Side-chain replacements in an antibody Fv directed at a 4Fe-4S ferredoxin-type protein

The target was a 4Fe-4S ferredoxin-type domain-containing protein from the Terrabacteria group.

Target sequence: MSHNGLLINYGWCSGCHSCELACRNAHGIPLEQWGIKLTQVGPFKLSEEQTEWDYVPVPTSLCDLCADRVAEGRKPACVHNCLTQCIEYGPLDELMQSMAAKGKKVTVYLP

Starting Fv, with heavy (H:) and light (L:) chains each numbered sequentially: VH: EVQLVESGGGVVQPGGSLRLSCVASGFTIGGHYINWVRQAPGKGLEWVAFVYGGGGNQYYAESVRGRFTISRDDSKNTVFLQMDSLRPEDTAIYYCAKYNIDDDDDGTRAVFDHWGQGTLVTVSS VL: QSALTQPASVSGSPGQSITISCTGTSSDLGKRNRLSWYRQHPGEAPKAIIFDDSKRPSGISNRFSGSKFGNTASLTISGLQAEDEADYYCAALQPKARSLFGGGTKVTVL

In silico complex, binder last:
């Protein structure tokens, strides 16, 4: 496949911000900028018994899918440093299969 | 040497409150998942709650949600568990445990690598 | 909150191999649920013996091995010794970095 991206299964994200720091350190990104930025959805109630509260890593235009690390046979920095392994890297067709298997709260980013 | 020391356990009546402390030494609690795991007498381990970072990344087991509050004081390298509206089923040894995420060569690890010796909480009339 | 399923007890003679199972639903113990094992001697805190399904922490004997297939994880203790007599718990990583423990298995060395 000629087109790679990131799968983000944000239902698993713990909100630790490690992906932001790892990306910044790998690319020398200034403190006012982000290659990937953790956003927050909620908290807010959907019902008496259900609260929406998710953290969603969102790549920015600075994301190059860690081209240098990948060329050396390593995972993108944000993938490597995610405890819950909620970020995956690969060709689109493989990410679509992974997305289907996860079933919910998952997005795919194409730079 | 990494150590975690719990305190604050005791005997309380149902509906009462206790505050547990977990003092860490040999590492800083920032950048780590610090957990409470409990064990009722003669029973198995049950995860209770954790806190990570300074920004409110904290989660609770459904059995304690709304009654327990985990917090941290980075200046004292200490994690707290405020337990309100206590019930007899909350009777247990409460362990403080460190979740390891620090190995860059292998990526993050999903393991409780250090545990305190626990503090006993008894809820009875 | 339900626990992962483990046998209540397993026994073996010194020198034998034993295996402890840990089973969950596909959501509680699947490919993404990184699995760890803990040993607890009476009166002591638990100690990690396996992480990431099959890896051993430093200082843990290679007599302990772990595996995961489908929705079942297994801990195998080879060359059983008296010191292996303890309670053993599996734990599976859950969404949001929460943890779910098994009910525990008492290992008796005959």
């Amino acid at each position: 496949m000629s087109h790679n991206g990131l799968l983000i299964n944000y239902g698993w994200c713990s909100g630790c911000h490690s992906c932001e720091l790892a990306c910044r350190n790998a690319h020398g990104i200034p403190l006012e900028q982000w290659g990937i930025k953790l956003t927050q959805v909620g908290p807010f109630k959907l019902s008496e018994e259900q609260t929406e509260w998710d953290y969603v890593p969102v790549p920015t235009s600075l994301c190059d899918l860690c081209a240098d690390r990948v060329a050396e046979g390593r995972k993108p920095a944000c993938v490597h440093n995610c405890l819950t392994q909620c970020i995956e890297y690969g060709p689109l067709d493989e990410l679509m299969q992974s997305m289907a298997a996860k079933g919910k709260k998952v997005t795919v980013y194409l730079p | 040497e990494v150590q975690l020391v719990e305190s604050g356990g005791g005997v309380v009546q149902p509906g009462g409150s206790l505050r547990l402390s977990c003092v860490a030494s040999g590492f800083t609690i920032g950048g780590h998942y610090i957990n409470w795991v409990r064990q009722a007498p003669g029973k198995g381990l049950e995860w209770v709650a954790f806190v990570y970072g300074g920004g409110g990344n904290q989660y609770y087991a459904e059995s304690v949600r709304g009654r327990f509050t985990i917090s941290r004081d980075d200046s004292k390298n200490t994690v707290f568990l405020q337990m309100d509206s206590l019930r007899p089923e909350d009777t247990a040894i409460y362990y403080c445990a460190k979740y390891n995420i620090d190995d860059d060569d292998d990526g993050t690890r999903a393991v409780f690598d250090h545990w305190g010796q626990g503090t006993l909480v008894t809820v009875s009339s | 909150q339900s626990a992962l399923t483990q046998p209540a007890s397993v026994s073996g003679s010194p020198g034998q191999s034993i295996t402890i199972s840990c089973t969950g639903t596909s959501s509680d113990l699947g490919k993404r649920n990184r699995l760890s094992w803990y040993r607890q001697h009476p009166g002591e805190a638990p100690k990690a013996i396996i992480f990431d399904d099959s890896k051993r922490p430093s200082g843990i004997s290679n007599r302990f091995s772990g595996s995961k297939f489908g929705n079942t994880a297994s801990l195998t203790i080879s060359g059983l010794q008296a010191e292996d007599e303890a309670d053993y718990y599996c734990a599976a990583l859950q969404p949001k970095a929460r943890s779910l423990f098994g009910g525990g298995t008492k290992v008796t060395v005959l």

All structures and binding effects described here were computed, not measured.

The first trial examined H:I101V/L:R34S. Predicted binding was greatly diminished relative to the starting Fv, the initial reference. H:Ile101 (CDR-H3) had rested against target Leu83, while L:Arg34 (CDR-L1) hydrogen-bonded to that residue's backbone and touched target Gln85. Shorter side chains may have loosened this site, but the variant could not be placed reliably.

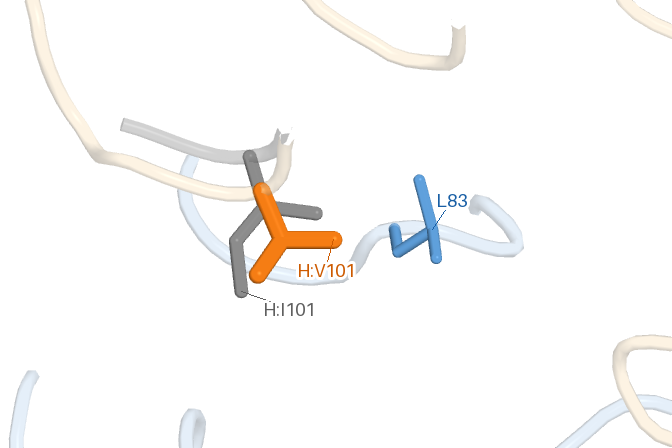
H:I101V near target Leu83, overlaid on the reference pose, with the old side chain gray, the new one orange and target residues blue. Each close-up shows one of several predicted models, with close polar atoms joined by dashes; a bond that most other predictions lack is treated as absent in the text.

Bearing L:P95L/L:K96F in CDR-L3, the Fv was predicted to bind less strongly. L:Pro95 had lain against target Trp12. L:Lys96 had formed a salt bridge with target Asp54 and hydrogen bonds to the target backbone from Tyr10 to Cys13. Phenylalanine cannot supply that charge. The Fv adopted another pose, with L:Leu95 against target Gly15 and Tyr55 and L:Phe96 against target His17.

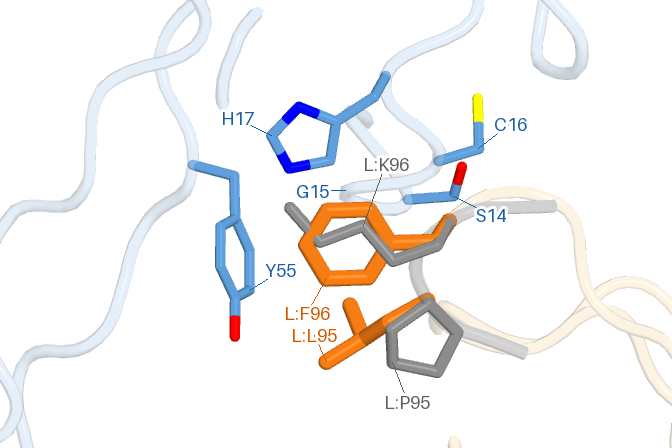
L:P95L/L:K96F near target Gly15, His17 and Tyr55, with the reference overlaid on the variant's pose.

For H:D105P/L:N33K, the predicted binding outlook was strongly negative. H:Asp105 (CDR-H3) and L:Asn33 (CDR-L1) had only grazed target His80 and Trp12, respectively, and no dependable pose emerged. Such faint contacts did not explain the loss, although proline may have constrained the loop unfavorably.

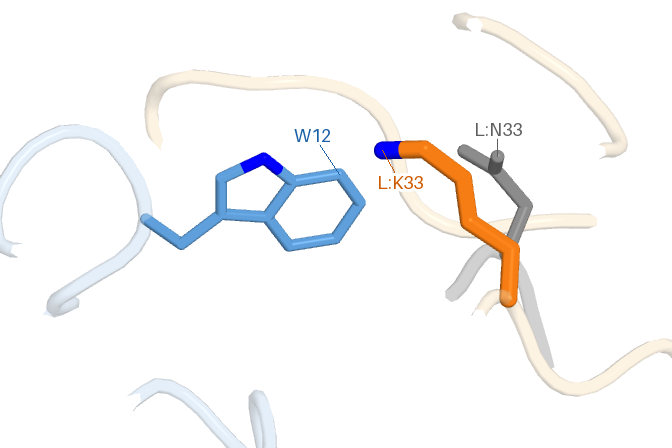
L:N33K near target Trp12, overlaid on the reference pose.

Judged against the reference, the L:K96M variant's modelled hold was far looser. The salt bridge to target Asp54 and the original hydrogen bonds disappeared, and L:Met96, in a different pose, met target His17 and the Gly15 backbone. Methionine has similar length but no charge, suggesting that the lysine's ammonium group anchored the loop.

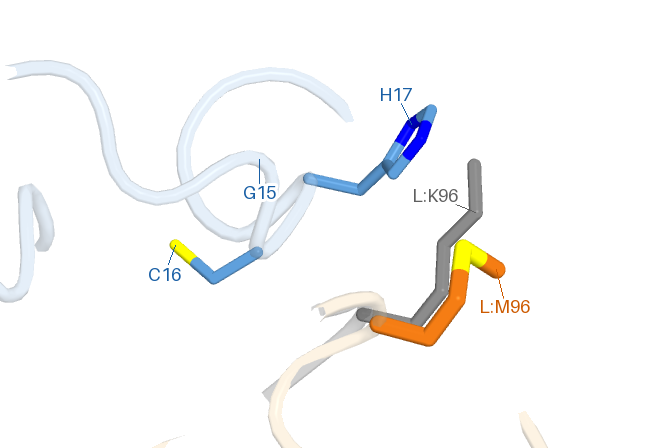
L:K96M near target Gly15, Cys16 and His17, with the reference overlaid on the variant's pose.

Against the reference, H:I101L/L:P95V was predicted to give a much poorer binder. The original residues had contacted target Leu83 and Trp12, respectively, and the variant's placement was uncertain. Both replacements remained nonpolar, so side-chain shape or proline's rigidity may have mattered.

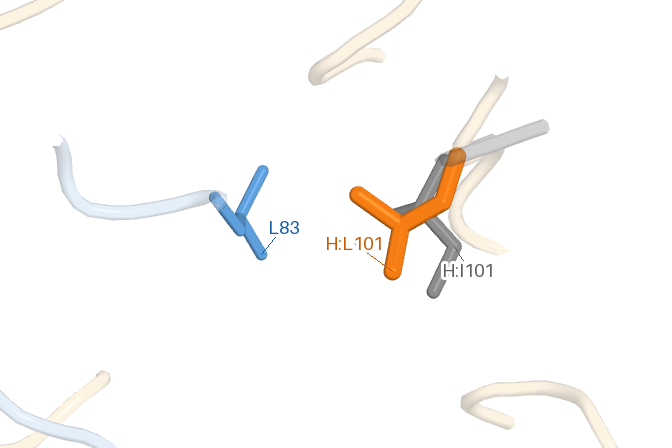
H:I101L near target Leu83, overlaid on the reference pose.

The next trial examined H:N57S/H:A110R. Predicted binding was diminished. H:Ser57 (CDR-H2) kept the asparagine's hydrogen bonds to the target Ser14 and Gly15 backbone but lost close packing with Gly15. H:Ala110 (CDR-H3) had grazed target Leu83, whereas the arginine reached target Gln85. H:Tyr99, H:Thr108 and L:Arg34 all lost contacts with Leu83, possibly through crowding.

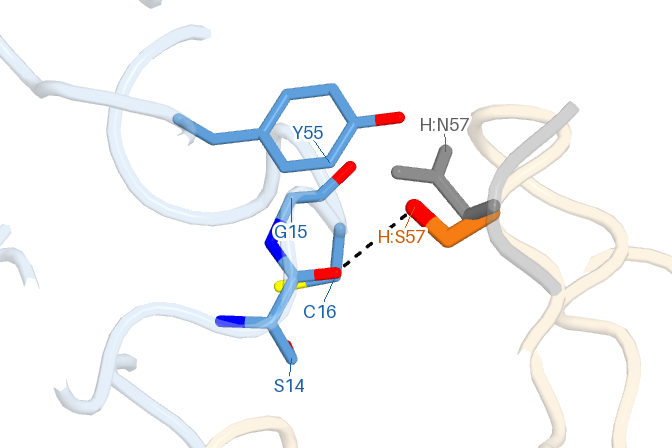
H:N57S near target Ser14, Gly15, Cys16 and Tyr55.

Bearing H:D104E in CDR-H3, the Fv was predicted to bind more strongly and became the reference. The aspartate had brushed target His80 and Asn81, and the glutamate brushed only His80. The replacement lengthened the side chain while preserving its charge, but the contacts did not account for the gain.

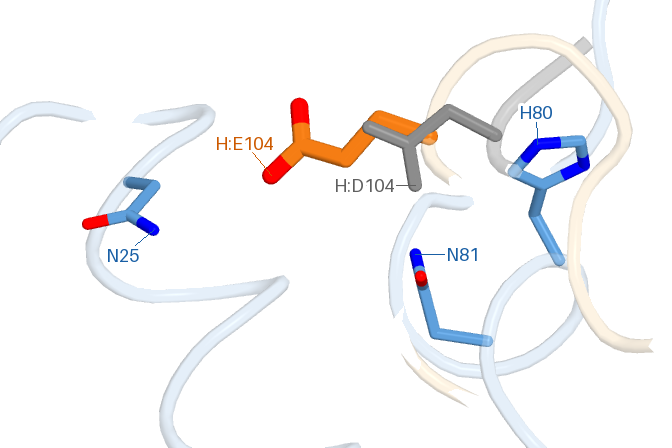
H:D104E near target Asn25, His80 and Asn81.

For H:N57A/L:R34L, the computed binding outlook was strongly negative. H:Asn57 now hydrogen-bonded to target Tyr55 as well as the Ser14 and Gly15 backbone, while alanine offered only nonpolar contact with Gly15 and Tyr55. L:Leu34 lost the arginine's bond to the target Leu83 backbone and scarcely reached Gln85. Removing polar contacts at both sites may have gone uncompensated.

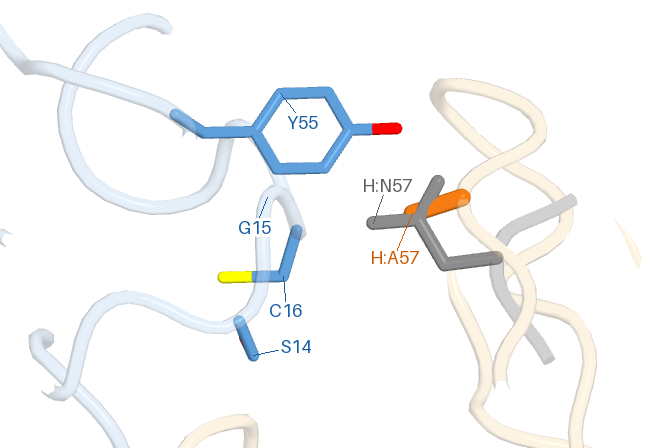
H:N57A near target Ser14, Gly15, Cys16 and Tyr55.

Judged against the reference, H:Y33M/H:N57Q had a far looser predicted hold. H:Tyr33 (CDR-H1) had hydrogen-bonded to target Ser14 and lain against Ser14 and Leu83, whereas methionine only skimmed Leu83. H:Gln57 touched target Tyr55 without the asparagine's hydrogen bonds. The pose shifted, perhaps because both positions had released the loop around Ser14.

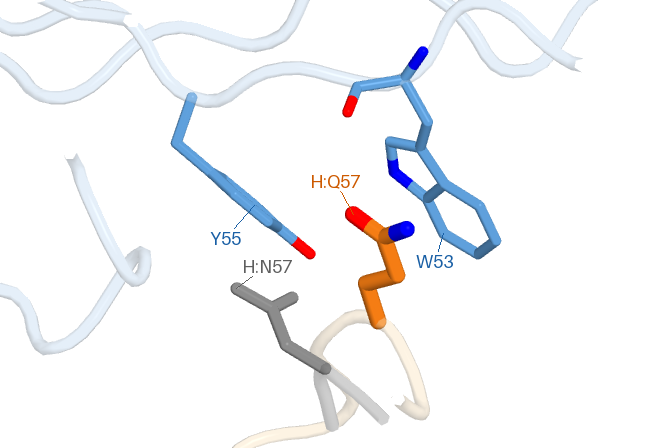
H:N57Q near target Trp53 and Tyr55, with the reference overlaid on the variant's pose.

Against the reference, H:T108S/L:P57L was predicted to give a poorer binder. H:Thr108 (CDR-H3) had contacted target Asn81 and Leu83, and serine, lacking the methyl group, kept only Leu83. Neither residue at L:57 (CDR-L2) engaged the target consistently. The missing methyl was thus a plausible cause, although it was not tested alone.

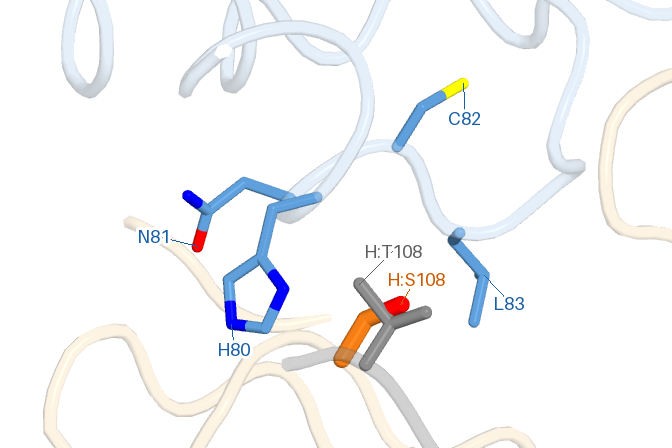
H:T108S near target His80, Asn81, Cys82 and Leu83.

Another trial examined H:Y52I in CDR-H2. Predicted binding was greatly diminished. The tyrosine had rested on target Cys16, whereas isoleucine met target His17 in a shifted pose. CDR-H3 gained contacts with target Ser18, His80 and Asn81, but H:Tyr33 and H:Asn57 lost their bonds to target Ser14, and H:Ile101 left Leu83. A flat ring appeared to suit this site better than a branched chain.

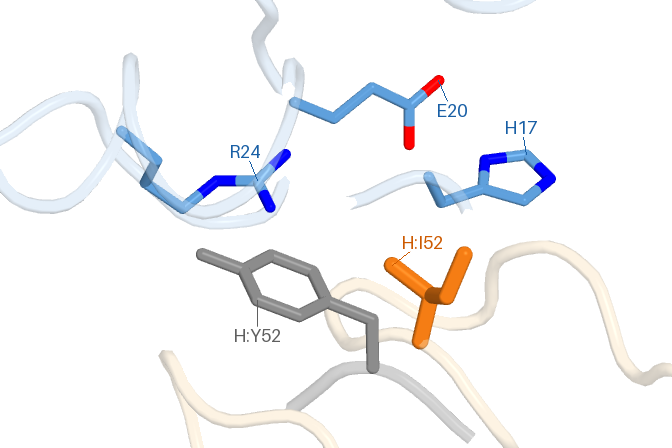
H:Y52I near target His17, Glu20 and Arg24, with the reference overlaid on the variant's pose.

Bearing H:Y59F/H:A110D, the Fv was predicted to bind much less strongly. H:Phe59 (CDR-H2) settled against target Ser14, Trp53 and Tyr55, where tyrosine had made only glancing contact. H:Asp110 had no lasting target contact, and L:Arg34 lost its bond to the target Leu83 backbone. A charge near that nonpolar leucine may have outweighed the added packing.

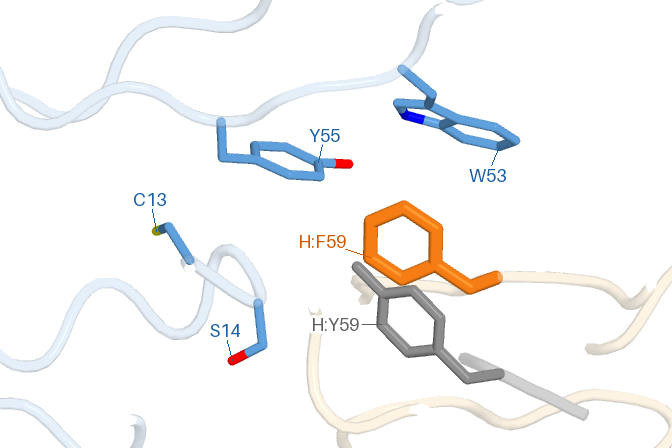
H:Y59F near target Cys13, Ser14, Trp53 and Tyr55.

For H:Y52H/H:D102Y, the predicted binding outlook was positive, and both replacements entered the reference. H:His52 kept a flat ring, exchanging contact with target Cys16 for contact with Tyr55 and a hydrogen bond to the Ser14 backbone. H:Asp102 (CDR-H3) had been unengaged, whereas tyrosine lay against target Leu21, Ala22 and Asn81 and hydrogen-bonded to Asn25. The neighboring loop backbone gained bonds to target Ser18 and Asn81, though H:Ile101 left Leu83. Either replacement could have driven the gain.

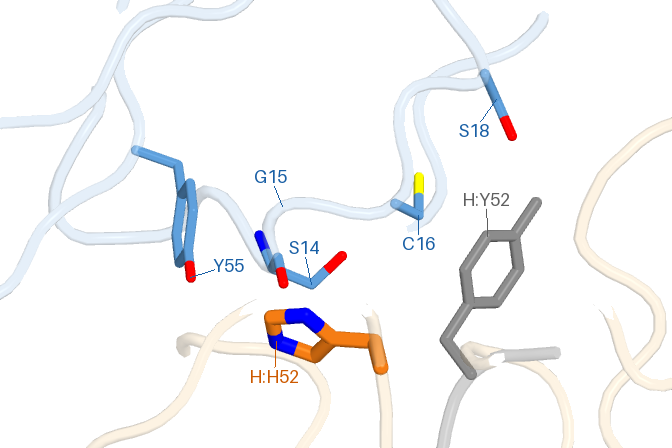
H:Y52H near target Ser14, Gly15, Cys16, Ser18 and Tyr55.

Judged against this reference, H:N57V/L:R34L had a firmer predicted hold and was carried forward. H:Asn57 no longer made a stable contact, and valine added nonpolar contact with target Gly15 and Tyr55. L:Leu34 again gave up the bond to the target Leu83 backbone. H:Tyr102 moved from target Leu21 and Ala22 to His80, and the H:Asp106 backbone bonded to target Lys75. The contrast with H:N57A/L:R34L could reflect valine's greater bulk, the asparagine's prior disengagement, or both.

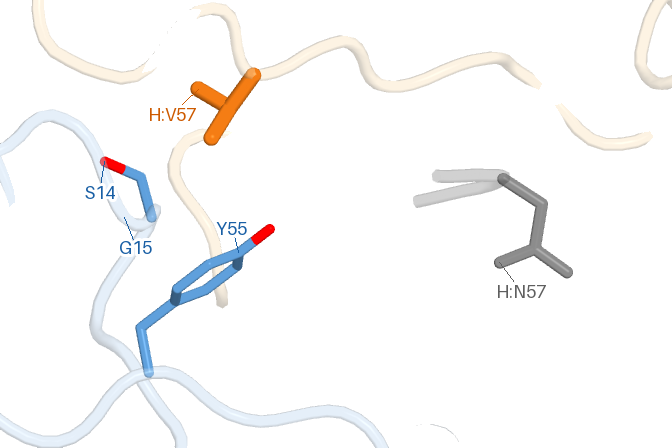
H:N57V near target Ser14, Gly15 and Tyr55, with the preceding reference overlaid on the variant's pose.

Against the reference, H:Y33F was predicted to leave binding essentially unchanged, and tyrosine was retained. Phenylalanine lost the hydrogen bond to target Ser14 but preserved ring contacts with Ser14, Cys16 and Leu83, suggesting that the hydroxyl contributed little.

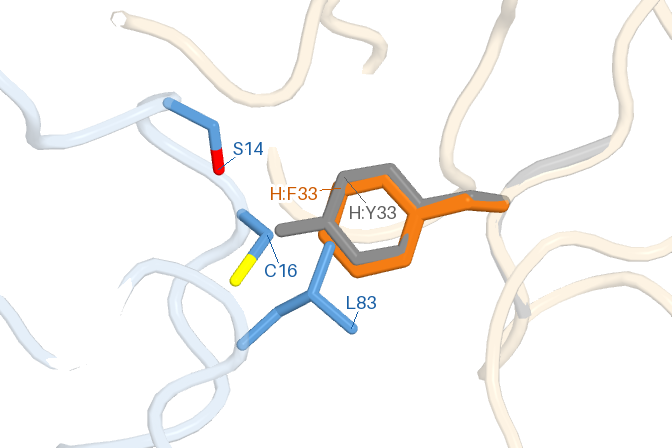
H:Y33F near target Ser14, Cys16 and Leu83.

A further trial examined H:A110V. Predicted binding was diminished. Both residues contacted target Leu83, but with valine, H:Tyr102 and the H:Glu104 backbone lost their interactions with target His80. The extra bulk may have displaced CDR-H3, consistent with the poorer variants carrying arginine or aspartate here.

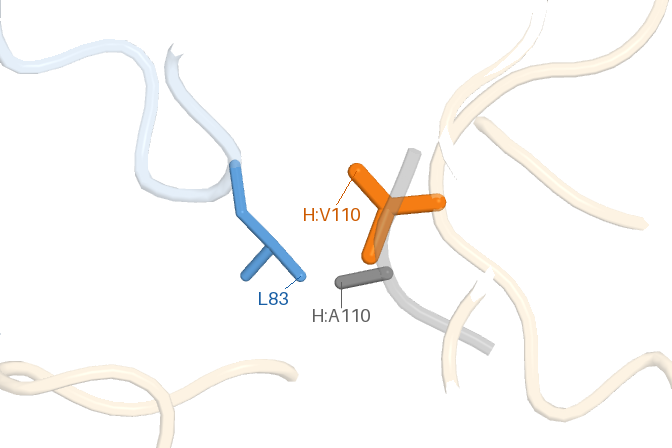
H:A110V near target Leu83.

The best design carried H:Y52H/H:N57V/H:D102Y/H:D104E/L:R34L. It was predicted to bind far better than the starting Fv, with a confidently modelled interface.

Final Fv: VH: EVQLVESGGGVVQPGGSLRLSCVASGFTIGGHYINWVRQAPGKGLEWVAFVHGGGGVQYYAESVRGRFTISRDDSKNTVFLQMDSLRPEDTAIYYCAKYNIYDEDDGTRAVFDHWGQGTLVTVSS VL: QSALTQPASVSGSPGQSITISCTGTSSDLGKRNLLSWYRQHPGEAPKAIIFDDSKRPSGISNRFSGSKFGNTASLTISGLQAEDEADYYCAALQPKARSLFGGGTKVTVL

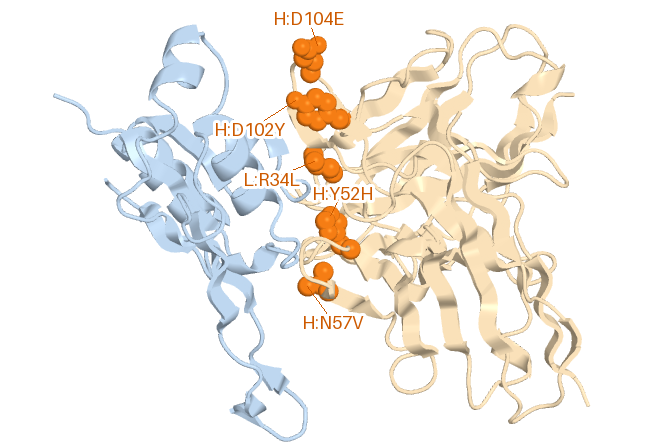
The final complex, with the target pale blue, the Fv pale orange and side chains differing from the start shown as orange spheres.

Overall, the predictions favored lysine at L:96, pairing with target Asp54 and the backbone around Trp12, with L:Arg32, L:Leu93 and L:Pro95 against that tryptophan. Around target Ser14 to Cys16 and Tyr55, they favored an aromatic ring at H:33, a flat ring such as histidine at H:52 and, in the final context, valine at H:57. Target His80, Asn81 and Leu83 were best served by tyrosine at H:102, glutamate at H:104, threonine at H:108 and a small alanine at H:110, although the preferences at H:57, H:102 and H:108 rested on paired replacements. The predictions most clearly disfavored an uncharged residue at L:96, isoleucine at H:52 and added bulk at H:110.